Substitutions in a minibinder designed against an Rrf2 family transcriptional regulator

The target was an Rrf2 family transcriptional regulator from Lactobacillaceae.

Target sequence: MQLTRAFEQATCIIVLLATQDPEHTISSEVIHHRLGGSQTYLRKIIRKLVVAGLVKSVSGNSGGFTLARPASEVSIYDVVLATEGQIKSYPDTGKLDTVFNDFQPVAKQGTLIINAAFHKADMLWANELKKQTVSGLIIETMGHPDIPVIDWNQSAEQRELLIQKIIKNLK

Starting binder sequence: SLDELFEGEFVDTPAGRFFERLVDRRFDERFGSDMYGDSDDEEERRRRYREMDDVWDEMEDLYEDFLENPDLLDRLAQ

A model of the two together, with the target as the first chain:
């Protein structure tokens, strides 16, 4: 089972927002510049994140996007659910019922049993990702107890100076 | 479907990139610079998202028309 490109792009958006200076939104243009691809497809991903309560949009001259909740309260599963919906790994098209139609009471029971087995596996998978927060993944990646604070709206030169300061403070 | 276009390899062809630009232009024409609005205004957000669904459905119908006339899409993409 493989998650879609929408999930990967959504994860990138969430990480950008999680590391953004909380006093500033990130514009859609800045997000799109980093992701590439279609602005229309980006709009669909952002919509999913807004509907899921993970991202807020703000209109106006200083408008853009922010996290709707602290990064410590956003799990990786929240992002999966927002972009993929509930995962159902067993592809039940009725094939078992068709192949074994002369065994109908048994065939139906077998279908229920195999669906239940995969549902349990799906729940274990989901429960593991619910334990992993966006802030936890960033902190583990950086090797530091605090999430770096960046302004992604700034120029690459201005960000480089800030990044160098952050790296110096980590030592 | 149109979702499959943006998730597949078609978007990497000249015809696919041309259609992607058509979709982006249509959304810009309809919604302009206030594309996303203020998400805390739930009634306006729901209305805006319904309007986005309408534009998406319009573009999906257009995409299906191009699939029925593939020479047209190729000529426009040149």
């Amino acid at each position: 089972m493989q998650l879609t490109r929408a999930f990967e792009q959504a994860t990138c958006i969430i990480v950008l927002l999680a590391t953004q200076d909380p006093e500033h939104t990130i514009s859609s243009e800045v997000i799109h510049h980093r992701l590439g691809g279609s602005q229309t497809y980006l709009r669909k991903i952002i919509r999913k994140l807004v509907v899921a309560g993970l991202v807020k949009s703000v209109s106006g001259n200083s408008g853009g996007f922010t996290l709707a909740r602290p990064a410590s309260e956003v799990s990786i599963y929240d992002v999966v659910l927002a972009t993929e919906g509930q995962i159902k790994s067993y592809p039940d098209t009725g094939k078992l019922d068709t192949v074994f139609n002369d065994f109908q009471p048994v065939a139906k029971q077998g279908t229920l049993i195999i669906n239940a087995a995969f549902h349990k596996a799906d729940m274990l998978w989901a429960n593991e990702l619910k334990k992993q927060t966006v802030s936890g993944l960033i902190i583990e990646t950086m090797g530091h107890p605090d999430i770096p604070v960046i302004d992604w709206n700034q120029s690459a030169e201005q960000r480089e100076l800030l990044i160098q300061k952050i790296i110096k403070n980590l030592k | 479907s149109l979702d499959e276009l943006f998730e597949g390899e078609f978007v990497d062809t000249p015809a696919g990139r041309f259609f992607e630009r058509l979709v982006d232009r249509r959304f810009d024409e309809r919604f302009g610079s206030d594309m996303y609005g203020d998400s805390d205004d739930e009634e306006e957000r729901r209305r805006r998202y319904r309007e986005m669904d309408d534009v998406w459905d319009e573009m999906e119908d257009l995409y299906e028309d191009f699939l029925e006339n593939p020479d047209l899409l190729d000529r426009l993409a040149q």

All structures and changes in binding described here were computed by a model, and none was measured.

The binder substitution D34Y was predicted to bind worse than the starting design, which remained the current lead. Loop residue D34 had made no lasting contact with the target, yet with tyrosine there the model could not place the binder reliably. The contacts did not explain this.

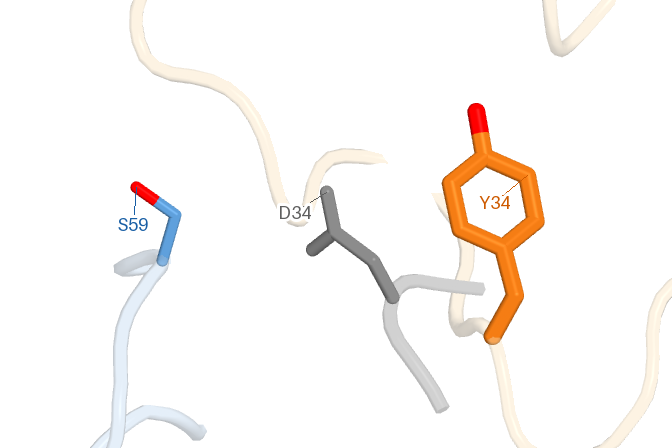
D34Y near target S59, with the old side chain in gray, the new one in orange and target residues in blue. Each close-up shows one of several predicted models, with close polar atoms joined by dashes; the discussion ignores those that don't recur across predictions.

With E20N, F27I, S39V and D53Q together, computed binding fell sharply. In the current lead, E20 hydrogen-bonded to the backbone of target S38, F27 lay against target T40 and R43, S39 hydrogen-bonded to target strand residue S57, and D53 formed a salt bridge with target R47. The variant had no dependable bound structure, and no single substitution could be blamed.

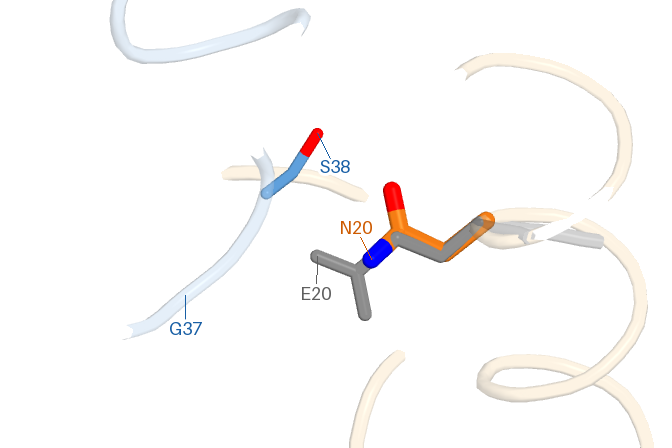
E20N, superimposed on the earlier pose, with target G37 and S38.

S39L alone was predicted to bind more weakly. The loop serine had used both its backbone and its hydroxyl to engage target S57, whereas the leucine variant could not be positioned with certainty. A nonpolar side chain may have suited this loop position poorly.

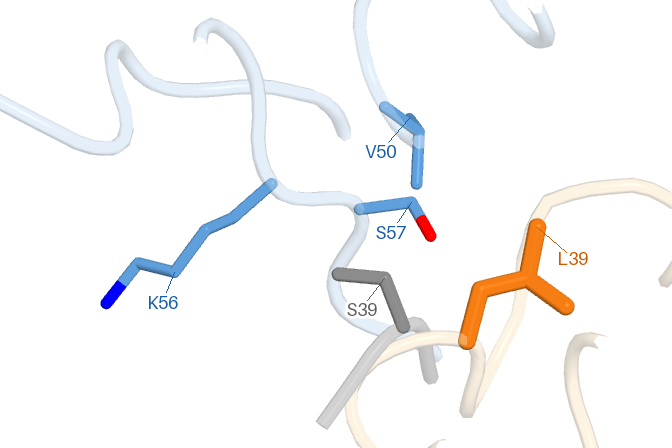
S39L, superimposed on the earlier pose, with target V50, K56 and S57.

The combination of G37W, S39V, Y49R and W56F was much less likely to bind, by the model. G37 and S39 had held the loop to target S57, while in helix 3 Y49 had rested on target R47 and V51, and W56 on target T40 and K44. The binding mode became uncertain, and the individual effects could not be separated.

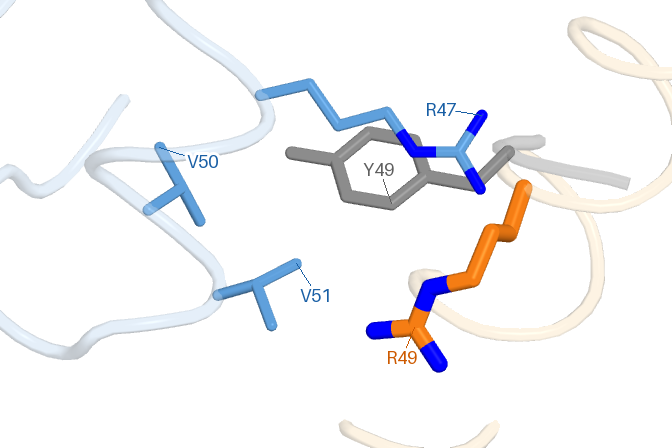
Y49R, superimposed on the earlier pose, with target R47, V50 and V51.

A variant carrying F6Y, E20A, S39E and Y49R was predicted to be roughly neutral and was not kept. Y6 preserved the packing against target S38 and Y41, but A20 lost target S38, E39 only grazed target S59, and R49 put a positive charge beside target R47. A new backbone hydrogen bond between binder E7 and target R5 may have offset these costs.

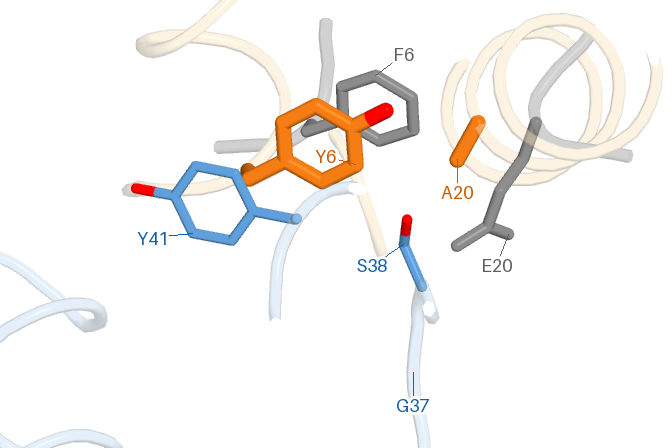
F6Y and E20A with target G37, S38 and Y41.

F27Q was predicted to be strongly deleterious. The phenylalanine in helix 2 had covered target T40 and R43, and with glutamine no reliable complex emerged. The methyl of threonine and the aliphatic stem of arginine offer nonpolar surface, which a polar amide probably covered poorly.

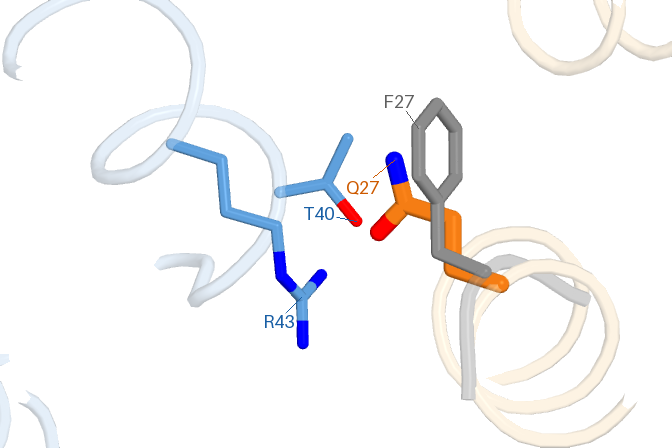
F27Q, superimposed on the earlier pose, with target T40 and R43.

Computed binding went up with Y49S, and this variant became the current lead. The serine kept contact with target V51 but gave up target R47, and the binder shifted. In helix 1, D3 gained packing and a hydrogen bond with target Y41, and E7 reached target R5, while the salt bridge from binder D53 to target R47 was among the contacts lost. The smaller side chain may have allowed a better overall fit.

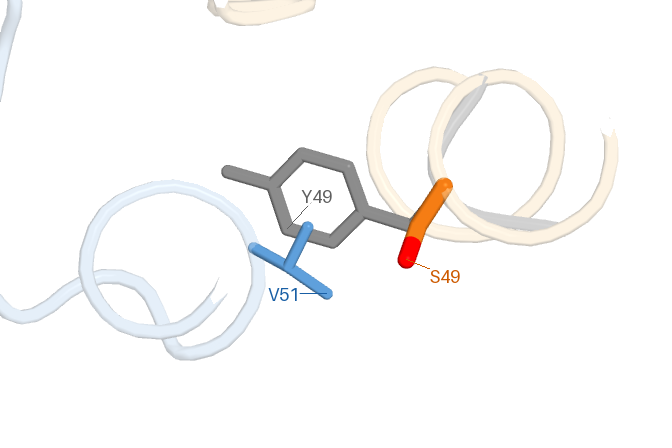
Y49S with target V51, the old binder superimposed on the new pose.

E7Q was predicted to bind more tightly and was carried forward with Y49S. The glutamate in helix 1 had touched target R5 and Y41 and hydrogen-bonded to the latter. Glutamine still touched both, but the hydrogen bond now ran from its backbone to target R5. The negative charge was apparently unnecessary, even beside an arginine.

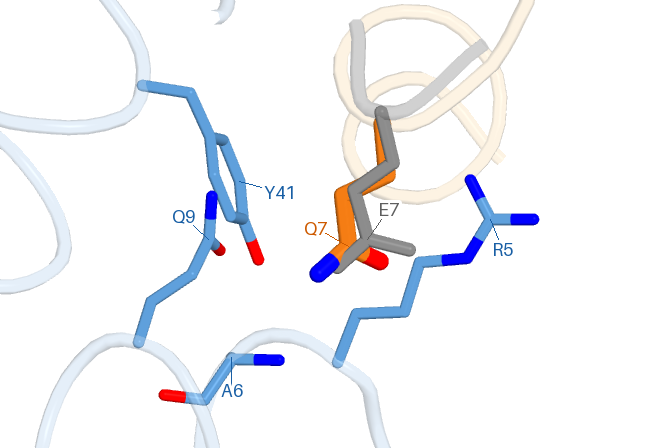
E7Q with target R5, A6, Q9 and Y41.

The D38A variant was predicted to bind worse. In the current lead, this loop aspartate lay against target V50 and hydrogen-bonded to target S57. Alanine, with no polar side chain, did neither, and binder E20 also lost its hydrogen bonds to target Q39 and T40. Either loss may have contributed.

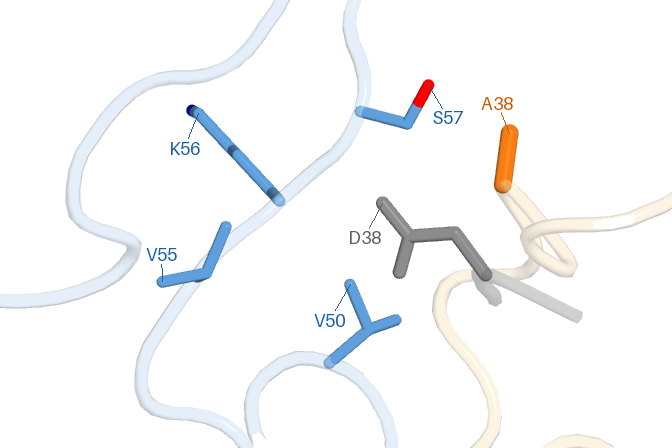
D38A with target V50, V55, K56 and S57.

For S39P, computed binding dropped steeply. S39 no longer had a persistent target contact in the current lead, and proline added one with target K56. However, binder Y36 moved from target R43 toward R47 and V50, and binder D38 left target V50. Proline restricts the backbone and may have forced an unfavorable loop shape.

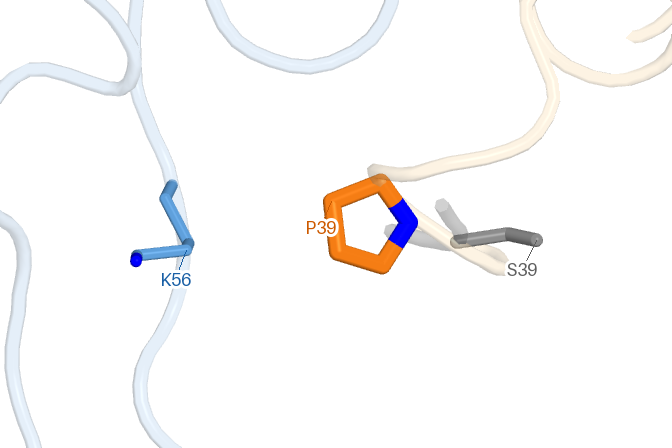
S39P with target K56.

G37R made the binder less likely to bind, by the model. Glycine and arginine alike only brushed target V50, but the neighboring binder residues M35 and Y36 gained contact with target R47, and binder E20 lost hydrogen bonds to target Q39 and T40. The loop may have depended on the conformational freedom of glycine.

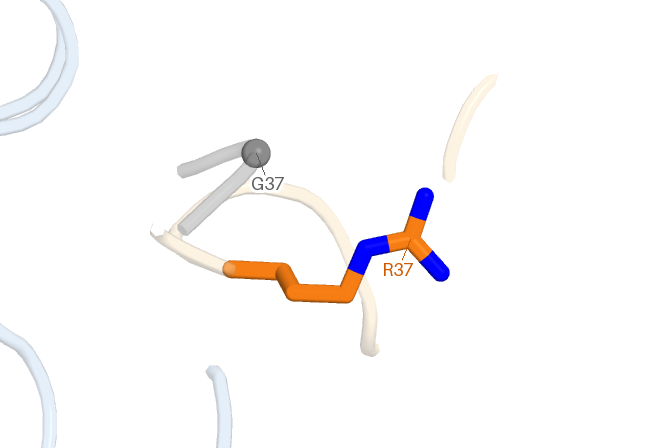
G37R, with no target residue near enough to be drawn.

Together, V11Q, D40A, R45F and D53S were predicted to bind far more weakly. A40 and S53 could not form the salt bridges that the current lead made to target K56 and R47, respectively. F45 still lay on target V50 and V51 but lacked the arginine's hydrogen bonds to their backbone, and Q11, like the valine, was marginal to the interface. The binder also shifted, and no one substitution could be singled out.

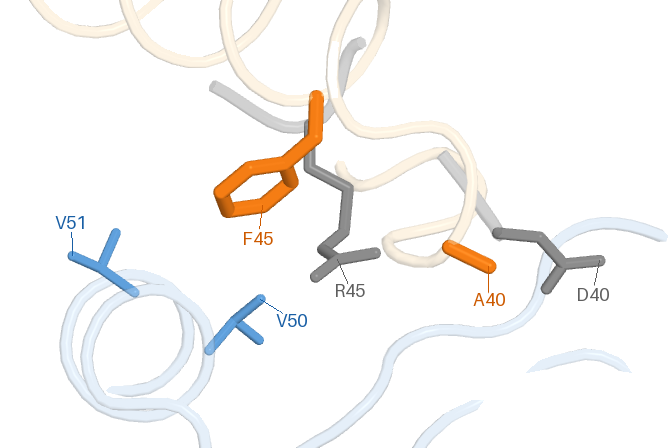
R45F and D40A with target V50 and V51, the old binder superimposed on the new pose.

F6Y on its own was predicted to be deleterious. The helix 1 ring stayed on target Y41 but exchanged target T40 for S38, and the added hydroxyl formed no hydrogen bond with the target. Other contacts were gained, including a hydrogen bond from binder Q7 to target Y41, so the reason for the decline was unclear.

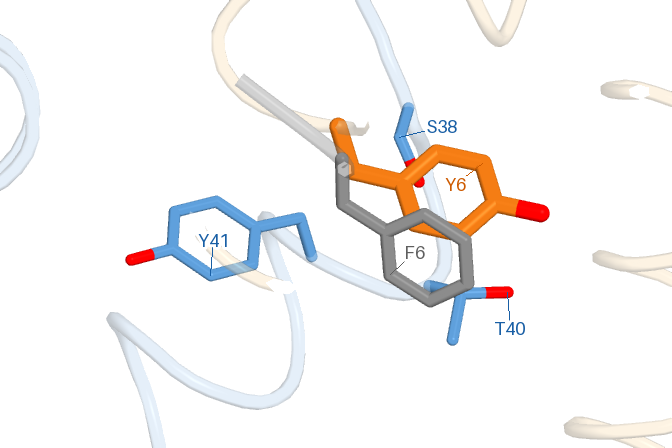
F6Y with target S38, T40 and Y41.

Computed binding was essentially unchanged by D53E, which was not retained. The longer side chain lost the salt bridge to target R47 and only skimmed target K44 and K48. That particular ion pair therefore seemed dispensable.

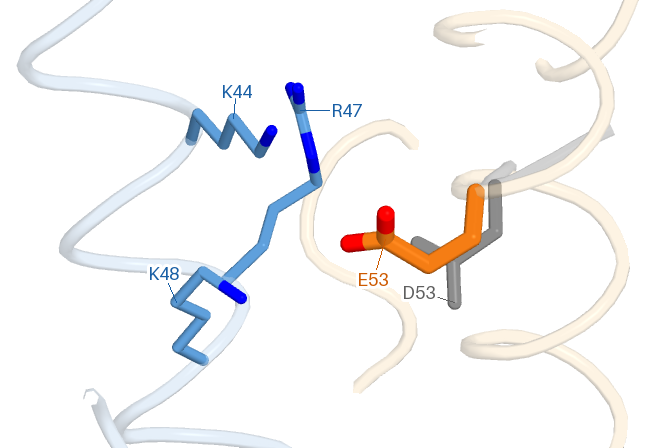
D53E with target K44, R47 and K48.

R45Q was predicted to bind much worse. From helix 3, the arginine had lain across target V50 and V51 and donated hydrogen bonds to their backbone at the end of a target helix. The shorter glutamine hardly reached target V50, and binder Y36 and D38 lost contacts too. The reach and hydrogen bonding of arginine probably anchored this region.

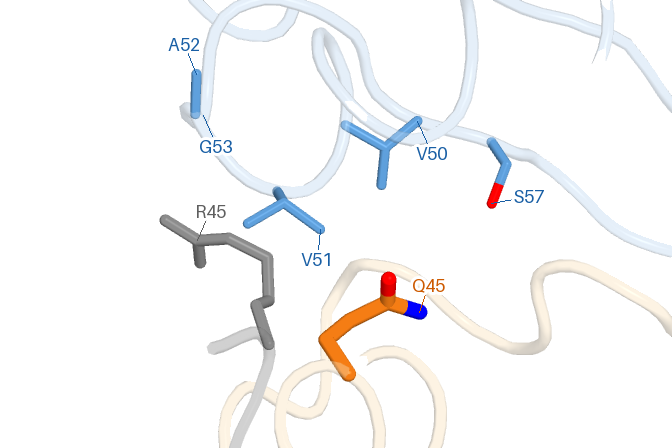
R45Q with target V50, V51, A52, G53 and S57.

The variant with L5F, D38A, R48M and M52L was predicted to bind better and became the current lead. In helix 3, M48 met target V51 where arginine had made no stable contact, and L52 spread across target K44, R47 and K48 where methionine had touched only R47. Binder F27 regained target T40 and R43, F5 stayed off the interface like the leucine before it, and A38 gave up the bonds to target S57. Since D38A alone had lowered computed binding, the added nonpolar packing was a plausible source of the gain, although no variant isolated it.

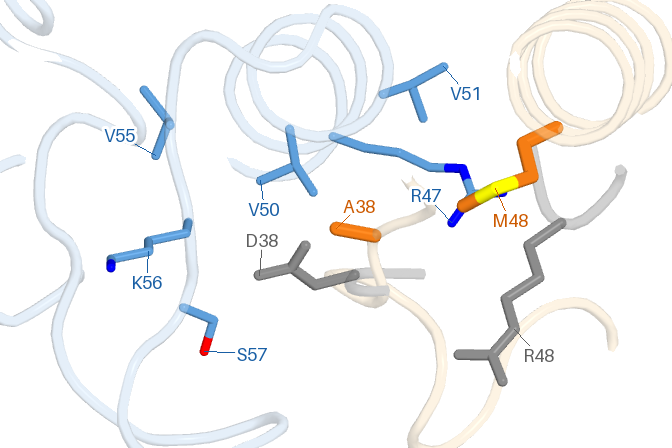
D38A and R48M with target R47, V50, V51, V55, K56 and S57.

With D3M, computed binding went down markedly. The helix 1 aspartate had formed a salt bridge with target K44, and had both touched and hydrogen-bonded to target Y41. Methionine could not replace those polar interactions, which probably explained why the model found no trustworthy placement.

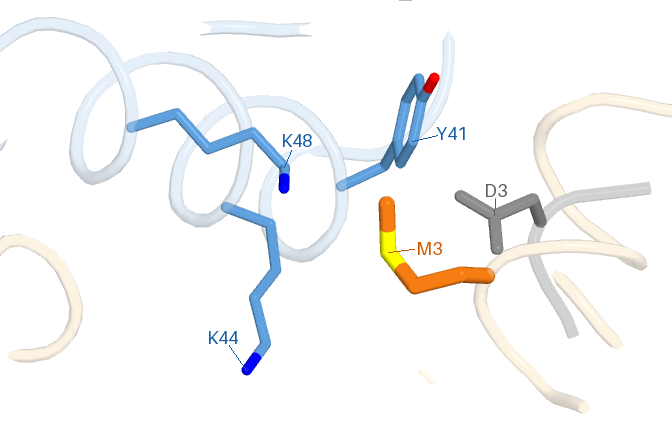
D3M with target Y41, K44 and K48.

F27L was predicted to be about neutral, leaving the current lead in place. Leucine retained target R43 but lost target T40 and K44, while binder Y36 picked up target V50 and the backbone of binder M48 bonded to target R47. Taken with F27Q, this suggested that nonpolar character mattered more here than an aromatic ring.

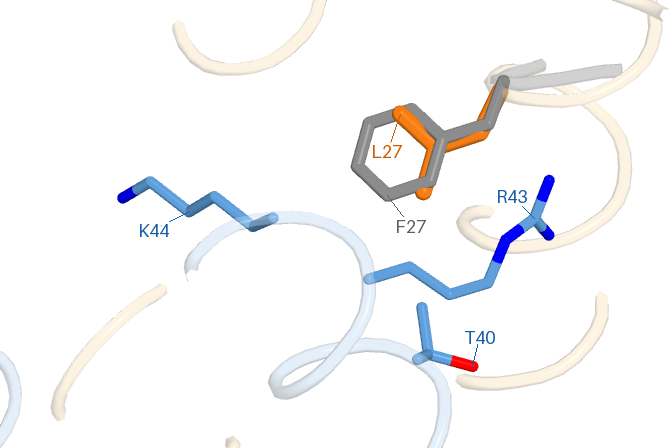
F27L with target T40, R43 and K44.

The best design overall carried L5F, E7Q, D38A, R48M, Y49S and M52L. It had a confidently modelled interface and was predicted to bind far better than the starting design.

Final binder sequence: SLDEFFQGEFVDTPAGRFFERLVDRRFDERFGSDMYGASDDEEERRRMSRELDDVWDEMEDLYEDFLENPDLLDRLAQ

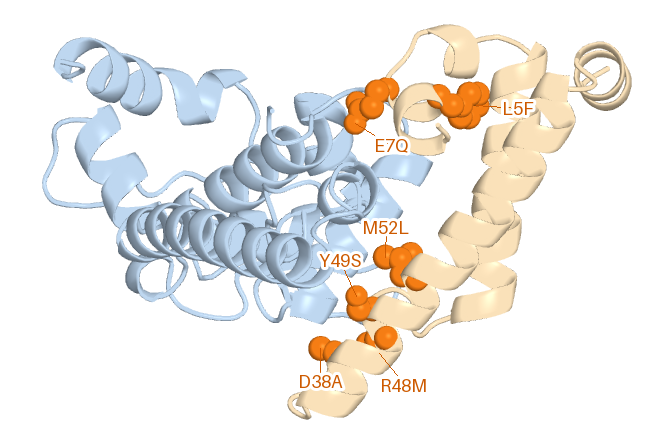
The final complex, with the target in pale blue, the binder in pale orange and side chains that differ from the start as orange spheres.

The predictions favored a binder that covered the target helix from T40 to V51 with nonpolar side chains and met its basic residues with acids. Binder F6, V23, F27 and W56 covered the region around target T40, Y41 and K44, with leucine tolerated at binder position 27. Further along, binder F31, M35, Y36 and L52 surrounded target R47, and binder M48 lay on target V51. The salt bridges ran from binder D3 to target K44, binder D24 and D28 to target R43, and binder E51 to target R47, although of these acids only D3 was tested. Binder E20 hydrogen-bonded to target S38 and T40.

The model also preferred glutamine at binder position 7, a small serine at 49 and arginine at 45, although R45 made no steady contact in the final complex. Its predictions argued against removing the acid at binder position 3, placing a polar amide at 27 or adding a hydroxyl to F6. They likewise disfavored bulky or rigid replacements in the binder loop, such as D34Y, G37R, S39L and S39P, even where the original residue made little contact with the target.